# Refining an antibody against an HxlR family regulator

The target is a DNA-binding HxlR family transcriptional regulator from Methanococcus maripaludis. Its site runs from a helix through a short loop into another helix, and is rich in acidic side chains.

Target sequence, possibly a single domain: MSILKLLSKAYATDVLNLLNERGEMYFGEILNELDIHKSNLSKLLAEIEENGLVSLKEVSENKRMPKKYYKLTKKGLEILNKCNEIEKIQSENE

Starting antibody Fv: VH: EVQLQQSGAELVKPGSSVKISCKTSGDPFGRYPKNWVKQSHGKSLEWIGNILTSLGKARYNQKFKGKATLTVDKSSSTAYIQLNSLTSEDSAVYYCARQSYVYGGGRYDYLDYWGQGTTLTVSS VL: DIVMTQSPASLSASVGDTVTITCRASEFIDDKLTWYQQKQGGSPQLLVYAASNLADAVPSRFSGSGSGTQFSLKINRLQPEDFGTYYCQHLELTTSAFGGGTKLEIK

Predicted structure:
């Protein structure tokens, strides 16, 4: 999938901006911050991780389902910074 | 070097509203949440809330819901607090502060840069 | 909601003294505790984060300790510039609470 097509999906840049501002977050924290269905967030995060924009860390605490933690990669931060630069250019010439 | 510059002191009548600004320079505005803190006469600090500058999404101390509204203007790198239905109990110094974090076995948040404060006086 | 209880409310001490200020959380907060210093006429300034880590340019005579619900700020060999008010804070993504403050006055 084109990275531009991925970034145009609903909530895609919202997830990246949230991770940029808050740092590492587990799935439940991201879900609580965004008005998005759980299954849609799960699919979106999988695509973002597959494209190398975030990294995933699994942590087991009590022998049940491990918690999934997400954070921006270097690539993810660089791409997000370019997105923010594009938006800034558009707003400056208004 | 990061600076938070707040708008000047306000003297207002009961029942009115006021909007205090906090302009950021020296950092990427959208990277750091902005917090608002009330310091009443005496020494107490009260957390009013914070706002995610990238999303414009605010969180409030329950005590201040309905009293305070937090907003941001990314194009001017400015955060705002609006205080409504003012009474003498709202007379205080109001600070904005930048929220930063580090990782070190967990997430640790702190307020590393503060504005100079804005004195609000509500008098009849 | 988490309540931060700070003690003492005020403290008189002399230059050269060692003082300790305490802060107690009503719930377990691990080590997510921050200390601020506010000199008269100024804004609060970051002093200690993560219970024990000194902020930049903070003298080593300051030390923070504790975890769970009990925390302390210790100031060795008090200097004239250390007098003022000290606050603890618990801060998370969506919530925060400050302690009531400790005013450190010159004796």
């Amino acid at each position: 999938m084109s990275i531009l097509k991925l970034l145009s999906k609903a909530y895609a840049t919202d997830v990246l901006n949230l991770l940029n501002e808050r740092g590492e977050m587990y799935f439940g924290e991201i879900l609580n911050e965004l008005d998005i269905h759980k299954s849609n967030l799960s699919k979106l995060l999988a695509e973002i991780e597959e494209n190398g924009l975030v990294s995933l860390k699994e942590v087991s605490e009590n022998k049940r389902m491990p918690k999934k933690y997400y954070k921006l990669t270097k690539k993810g931060l660089e791409i997000l910074n370019k997105c923010n630069e594009i938006e800034k250019i558009q707003s400056e010439n208004e | 070097e990061v600076q938070l510059q707040q708008s000047g002191a306000e003297l207002v009548k009961p029942g009115s509203s006021v909007k205090i600004s906090c302009k950021t320079s020296g950092d990427p505005f959208g990277r750091y949440p902005k917090n608002w803190v009330k310091q009443s006469h005496g020494k107490s600090l009260e957390w009013i809330g914070n706002i995610l500058t990238s999303l414009g999404k605010a969180r409030y101390n329950q005590k201040f819901k309905g009293k305070a509204t937090l907003t941001v203007d990314k194009s001017s790198s400015t955060a705002y607090i609006q205080l409504n239905s003012l009474t003498s109990e709202d007379s205080a110094v109001y600070y904005c502060a930048r929220q930063s974090y580090v990782y070190g076995g967990g997430r640790y948040d702190y307020l590393d840069y503060w504005g100079q404060g804005t004195t609000l006086t509500v008098s009849s | 909601d988490i309540v931060m209880t700070q003690s003492p409310a005020s403290l008189s001490a002399s230059v050269g003294d060692t003082v300790t200020i305490t802060c107690r959380a009503s719930e377990f907060i691990d080590d997510k505790l921050t200390w601020y210093q506010q000199k008269q006429g100024g804004s609060p300034q970051l002093l200690v984060y993560a219970a024990s880590n000194l902020a930049d340019a903070v003298p080593s005579r300051f030390s923070g300790s504790g975890s769970g619900t009990q925390f302390s700020l210790k100031i060795n060999r008090l200097q004239p510039e250390d007098f003022g008010t000290y606050y603890c804070q618990h801060l998370e993504l969506t919530t925060s609470a400050f302690g009531g403050g400790t005013k450190l006055e010159i004796k």

Numbering is sequential along each chain, without an antibody numbering scheme. Antibody residues are marked heavy or light, and unmarked residues are the target's. Every structure is a model, and every effect on binding is a computational judgement of the modelled interface, not a measurement.

At the outset, CDR-H2 lies along the helix bearing D14, L18, E21 and R22 and reaches across to E33. CDR-H3 covers R22 and the loop residues G23 and E24. Each candidate is compared with the parent sequence, the best design so far.

## CDR-H1 and CDR-H2 around E21 and E33

Heavy Y32->E + heavy R59->N gives a poorer predicted binder. In the parent, the CDR-H1 tyrosine grazes E21, while the CDR-H2 arginine forms a salt bridge with E33 despite lying near the positive R22. The candidate has no reliable pose. Adding an acid near E21 and giving up the salt bridge could each hurt, but their effects cannot be separated.

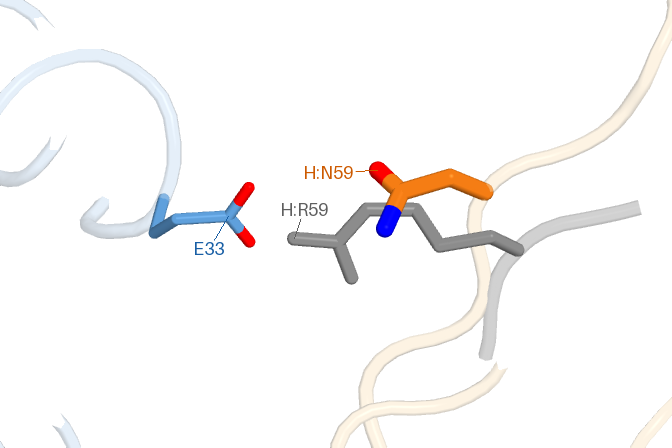
Heavy R59->N beside E33, with the old side chain gray, the new one orange and target residues blue. Only one of the repeated predictions is pictured each time, with dashes for its possible hydrogen bonds; the text follows the consensus of the predictions, so the two can differ.

Heavy I51->D, in CDR-H2, ranks lower. The isoleucine only brushes E21, yet with aspartate the model cannot place the antibody confidently. A charge here may disturb the loop's own packing.

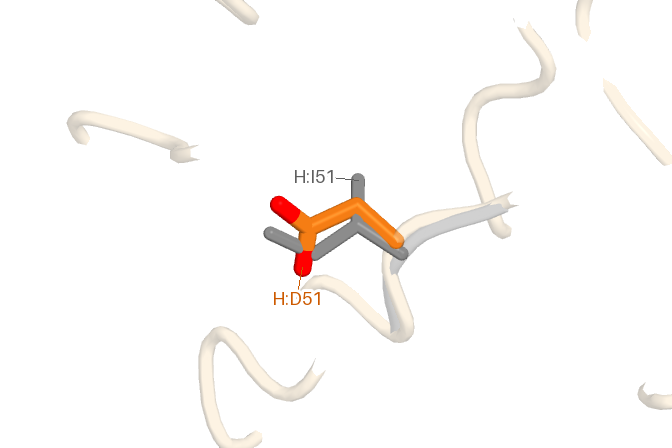
Heavy I51->D laid onto the parent's pose, with no target residue close enough to draw.

Heavy I51->M ranks about level, so the parent is kept. Methionine makes the same glancing contact with E21. Together with the aspartate result, this suggests a supporting position that prefers a hydrophobic side chain.

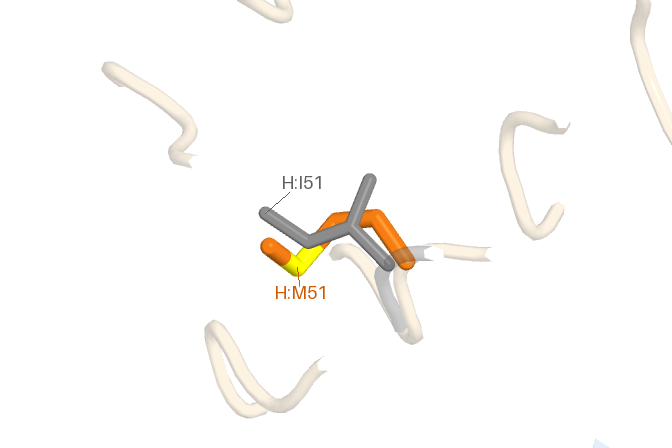
Heavy I51->M, with no target residue near enough to show.

Heavy L52->Y + heavy L55->D is a predicted loss. Of these CDR-H2 leucines, heavy L52 rests against E21 and R22, and heavy L55 against D14 and L18. No dependable pose emerges for the candidate. Aspartate seems ill suited to an acidic and a hydrophobic neighbour, though the bulkier tyrosine could also be responsible.

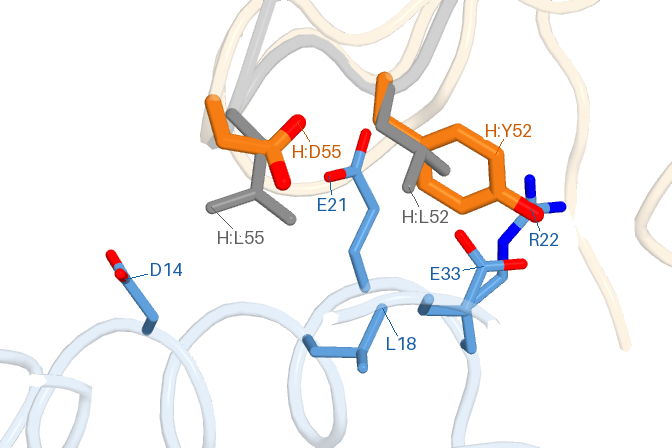
Heavy L52->Y + heavy L55->D laid onto the parent's pose, with D14, L18, E21, R22 and E33.

## CDR-H2 and CDR-H3 around R22

Heavy R107->V, in CDR-H3, leaves predicted binding about unchanged and is not adopted. The arginine lies against R22 and hydrogen-bonds to its backbone, at the price of bringing like charges together. Valine sits against E24 instead. Heavy R31 gains contact with N20 and heavy L55 with L34, but heavy Y101 and heavy Y103 lose their hydrogen bonds to the backbone of G23 and E24. These changes may roughly cancel.

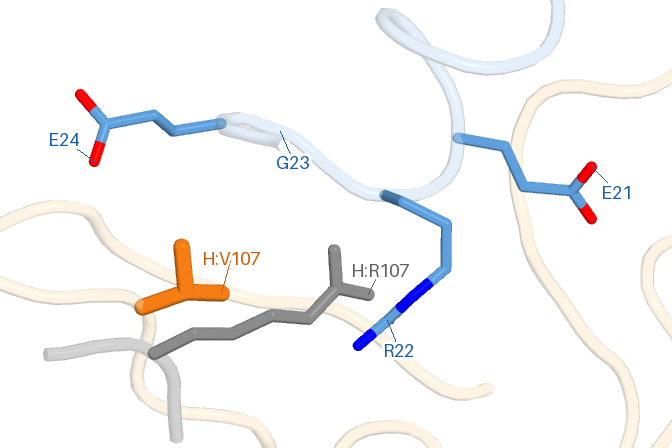
Heavy R107->V with E21, R22, G23 and E24.

Heavy L52->R ranks below the parent. The leucine's snug contact with E21 and R22 gives way to an uncertain pose. Arginine might pair with E21, but it also brings a long, positive side chain close to R22.

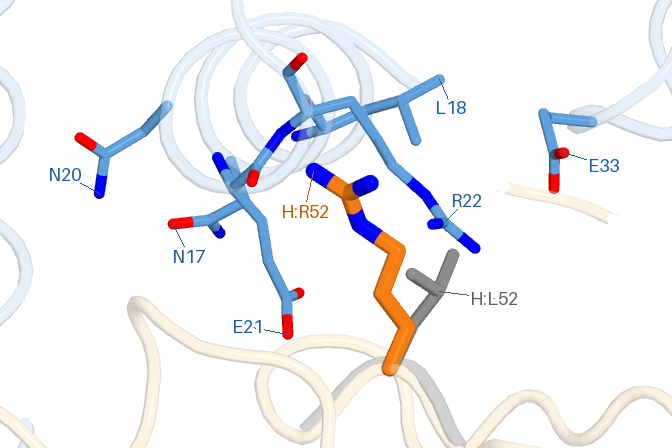
Heavy L52->R laid onto the parent's pose, with N17, L18, N20, E21, R22 and E33.

Heavy T53->R + heavy R107->D is a poorer predicted binder. The CDR-H2 threonine hydrogen-bonds to E21 through both backbone and side chain, and heavy R107 holds the backbone of R22. On paper, the new charges complement E21 and R22, yet the model finds no convincing arrangement. Matching charges may not make up for lost hydrogen-bond geometry, although neither substitution is tested alone.

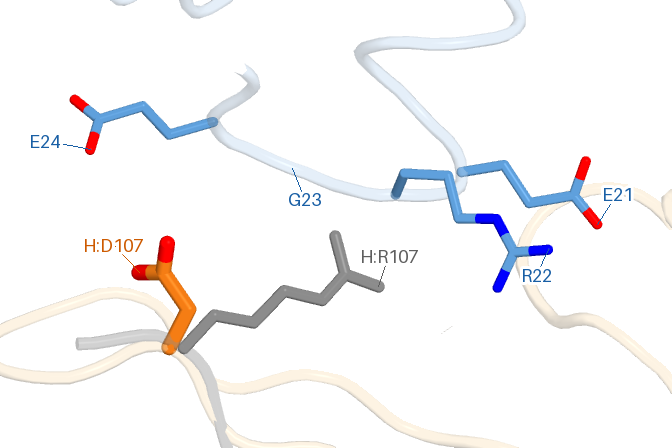
Heavy R107->D laid onto the parent's pose, with E21, R22, G23 and E24.

Heavy L52->Q brings a predicted loss. Glutamine is uncharged but puts a polar amide where leucine meets E21 and R22, and the pose becomes unreliable. Leucine probably suits the hydrocarbon stems of those charged side chains.

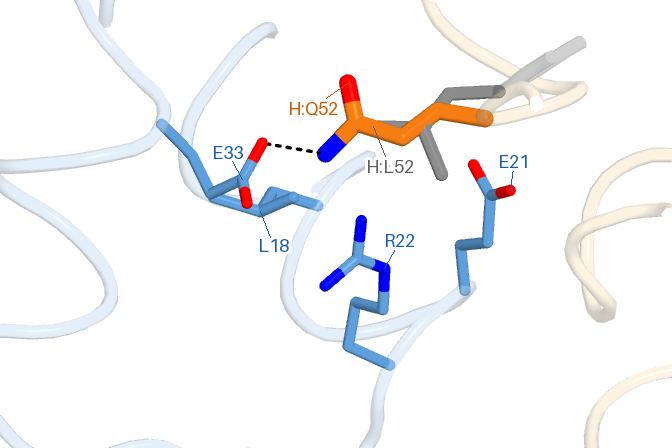
Heavy L52->Q among L18, E21, R22 and E33.

Heavy L52->N also ranks lower. Asparagine is close to leucine in size and branching, yet yields no trustworthy pose against E21 and R22. Approximate shape without hydrophobic character appears insufficient.

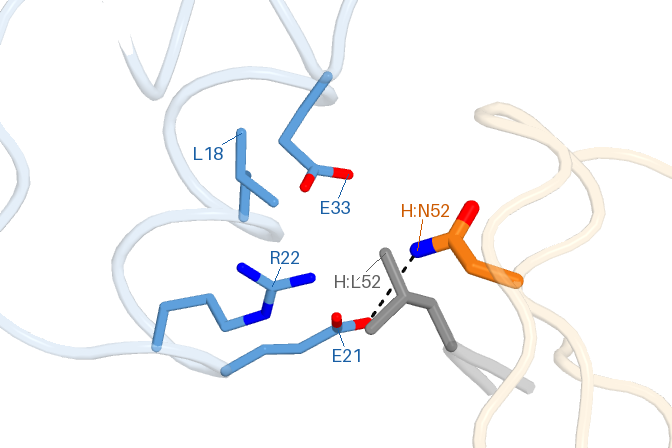
Heavy L52->N among L18, E21, R22 and E33.

With heavy Y101->F, in CDR-H3, the prediction is essentially unchanged, and the parent stays. Phenylalanine keeps the ring against R22 and G23 but lacks tyrosine's hydrogen bond to the G23 backbone. That bond therefore seems dispensable.

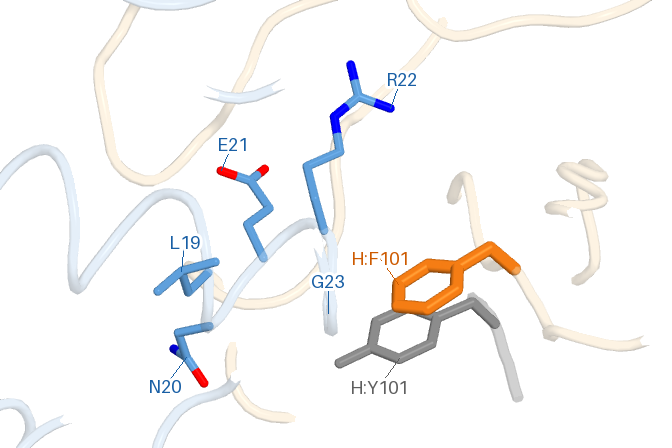
Heavy Y101->F with L19, N20, E21, R22 and G23.

Heavy L52->Y, this time alone, is a poorer predicted binder. Replacing the leucine against E21 and R22 is enough to unsettle the pose without any change at heavy L55. With charged, polar and aromatic replacements all ranking lower, the position appears to want a compact aliphatic side chain.

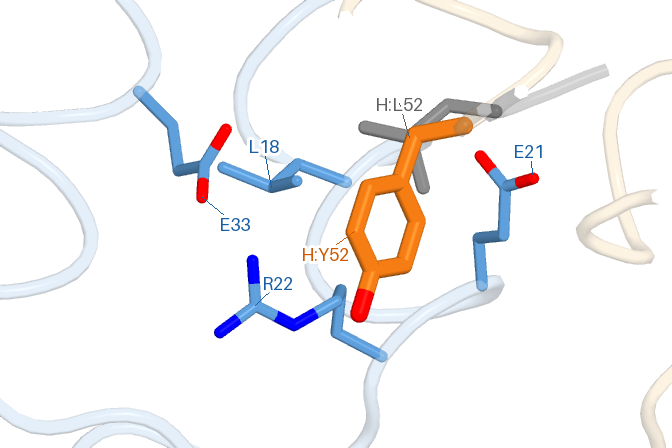
Heavy L52->Y among L18, E21, R22 and E33.

Heavy Q99->M, at the base of CDR-H3, is a predicted gain and enters the parent sequence. Glutamine has no consistent target contact, and methionine only skims R22. So light a contact hardly explains the gain; methionine may instead help support the loop.

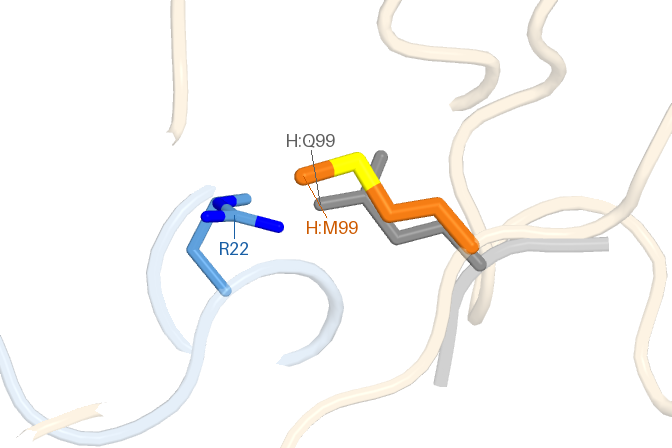
Heavy Q99->M near R22.

## The rim around E21 and E33

Heavy S54->N + heavy M99->I is a large predicted loss. The CDR-H2 serine nestles against N17 and hydrogen-bonds to E21 through its backbone and hydroxyl, while the methionine lightly meets R22. The candidate cannot be placed with confidence. Asparagine may crowd the serine's niche, or the branched isoleucine may distort CDR-H3; the pair leaves the cause open.

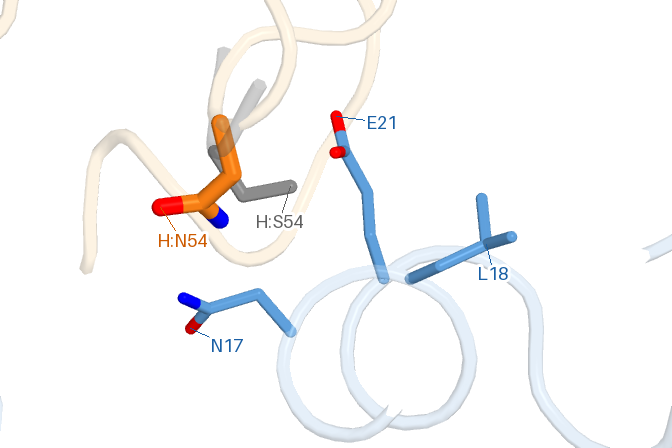
Heavy S54->N with N17, L18 and E21.

Heavy P33->T, in CDR-H1, ranks higher and is carried forward. Proline simply leans on E21, whereas threonine hydrogen-bonds to it through both backbone and side chain. Heavy L52 also gains contact with E33. Proline has neither a backbone NH nor a hydroxyl, so supplying these donors to the glutamate is a likely source of the gain.

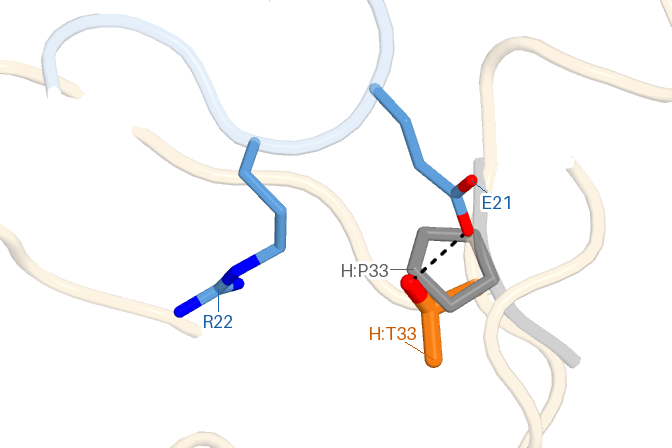
Heavy P33->T beside E21 and R22.

Heavy Y32->H + light L93->N makes a better predicted binder, and both substitutions join the parent sequence. Histidine, like tyrosine, only grazes E21. In CDR-L3, leucine's contact with R22 is exchanged for a hydrogen bond from asparagine to E33, and heavy R107 gains a salt bridge with E29. These polar contacts suit the acidic helix, but neither substitution can be credited alone.

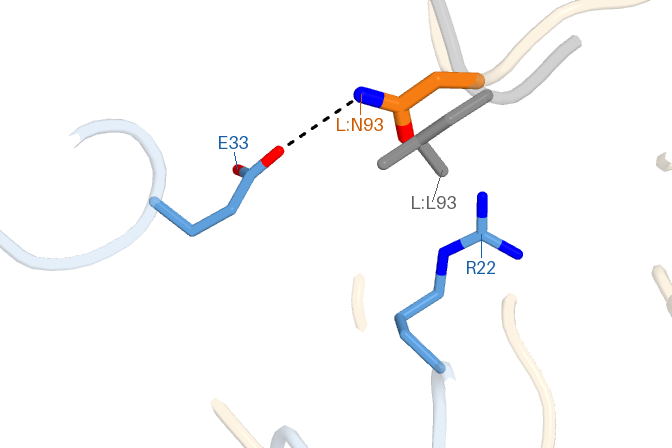
Light L93->N with R22 and E33.

Heavy Y101->N + light N93->G ranks lower. The new asparagine hydrogen-bonds to the backbone of N20 and E21, replacing tyrosine's contacts with R22 and G23. Glycine gives up the bond to E33 and scarcely reaches R22. Heavy L52 gains contact with L18, but heavy Y103 lets go of E24 and heavy R107 loses its bond to the R22 backbone. The loss could reflect a loosened CDR-H3, the missing light-chain amide, or both.

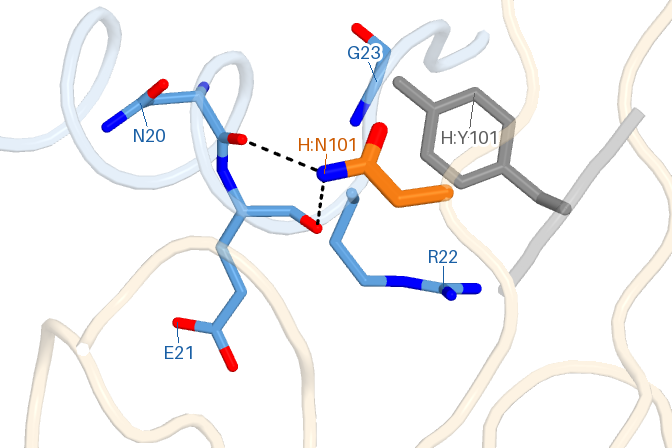
Heavy Y101->N with the parent laid onto the new pose, showing N20, E21, R22 and G23.

Heavy G30->L, in CDR-H1, produces no clear predicted change and is set aside. Glycine lies at the fringe of E21. Leucine also brushes N17 and N84, and heavy L52 picks up L18, but these additions seem too marginal to matter.

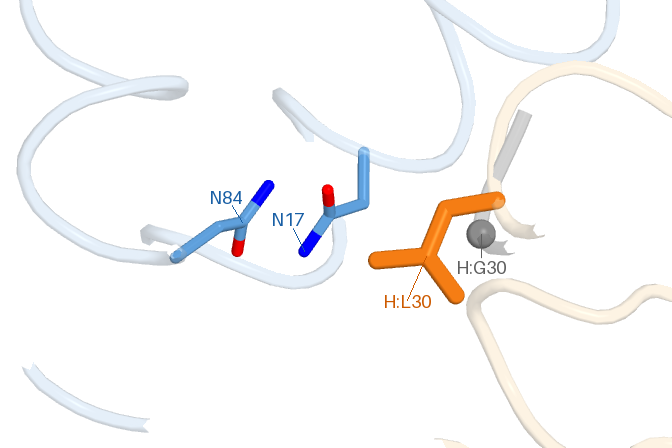
Heavy G30->L near N17 and N84.

## The complete interface

The best design carries heavy Y32->H + heavy P33->T + heavy Q99->M + light L93->N. It ranks far higher than the start, with moderate confidence in its predicted interface.

Final sequence: VH: EVQLQQSGAELVKPGSSVKISCKTSGDPFGRHTKNWVKQSHGKSLEWIGNILTSLGKARYNQKFKGKATLTVDKSSSTAYIQLNSLTSEDSAVYYCARMSYVYGGGRYDYLDYWGQGTTLTVSS VL: DIVMTQSPASLSASVGDTVTITCRASEFIDDKLTWYQQKQGGSPQLLVYAASNLADAVPSRFSGSGSGTQFSLKINRLQPEDFGTYYCQHLENTTSAFGGGTKLEIK

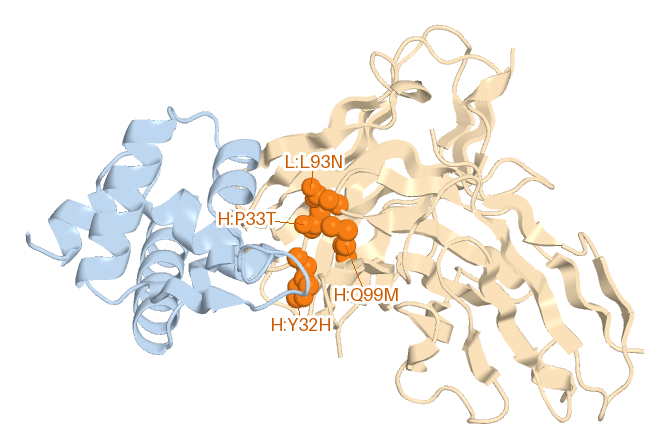
The whole final complex, with the target pale blue, the antibody pale orange and side chains that differ from the start as orange spheres.

The predictions favor surrounding E21 with hydrogen-bond donors from small residues: heavy T33, heavy T53 and heavy S54. Beside them, they favor leucine at heavy 52, against E21, R22 and E33, while heavy L55 covers D14, L18 and L34.

The other acids are met by positive or polar partners. Heavy K57 and heavy R59 form salt bridges with E33, light N93 hydrogen-bonds to it, and heavy R107 pairs with E29. CDR-H3 also answers R22 with heavy D109, lays an aromatic ring at heavy 101 over R22 and G23, and holds E24 with heavy Y103. Behind these contacts, the predictions favor a hydrophobic residue at heavy 51 and methionine at heavy 99.

They argue against aspartate at heavy 51 and against polar, charged or bulky replacements at heavy 52. Less certainly, since the evidence comes from paired substitutions, they discourage enlarging heavy T53 or heavy S54, adding acids near D14 and E21, and removing the partners of E33.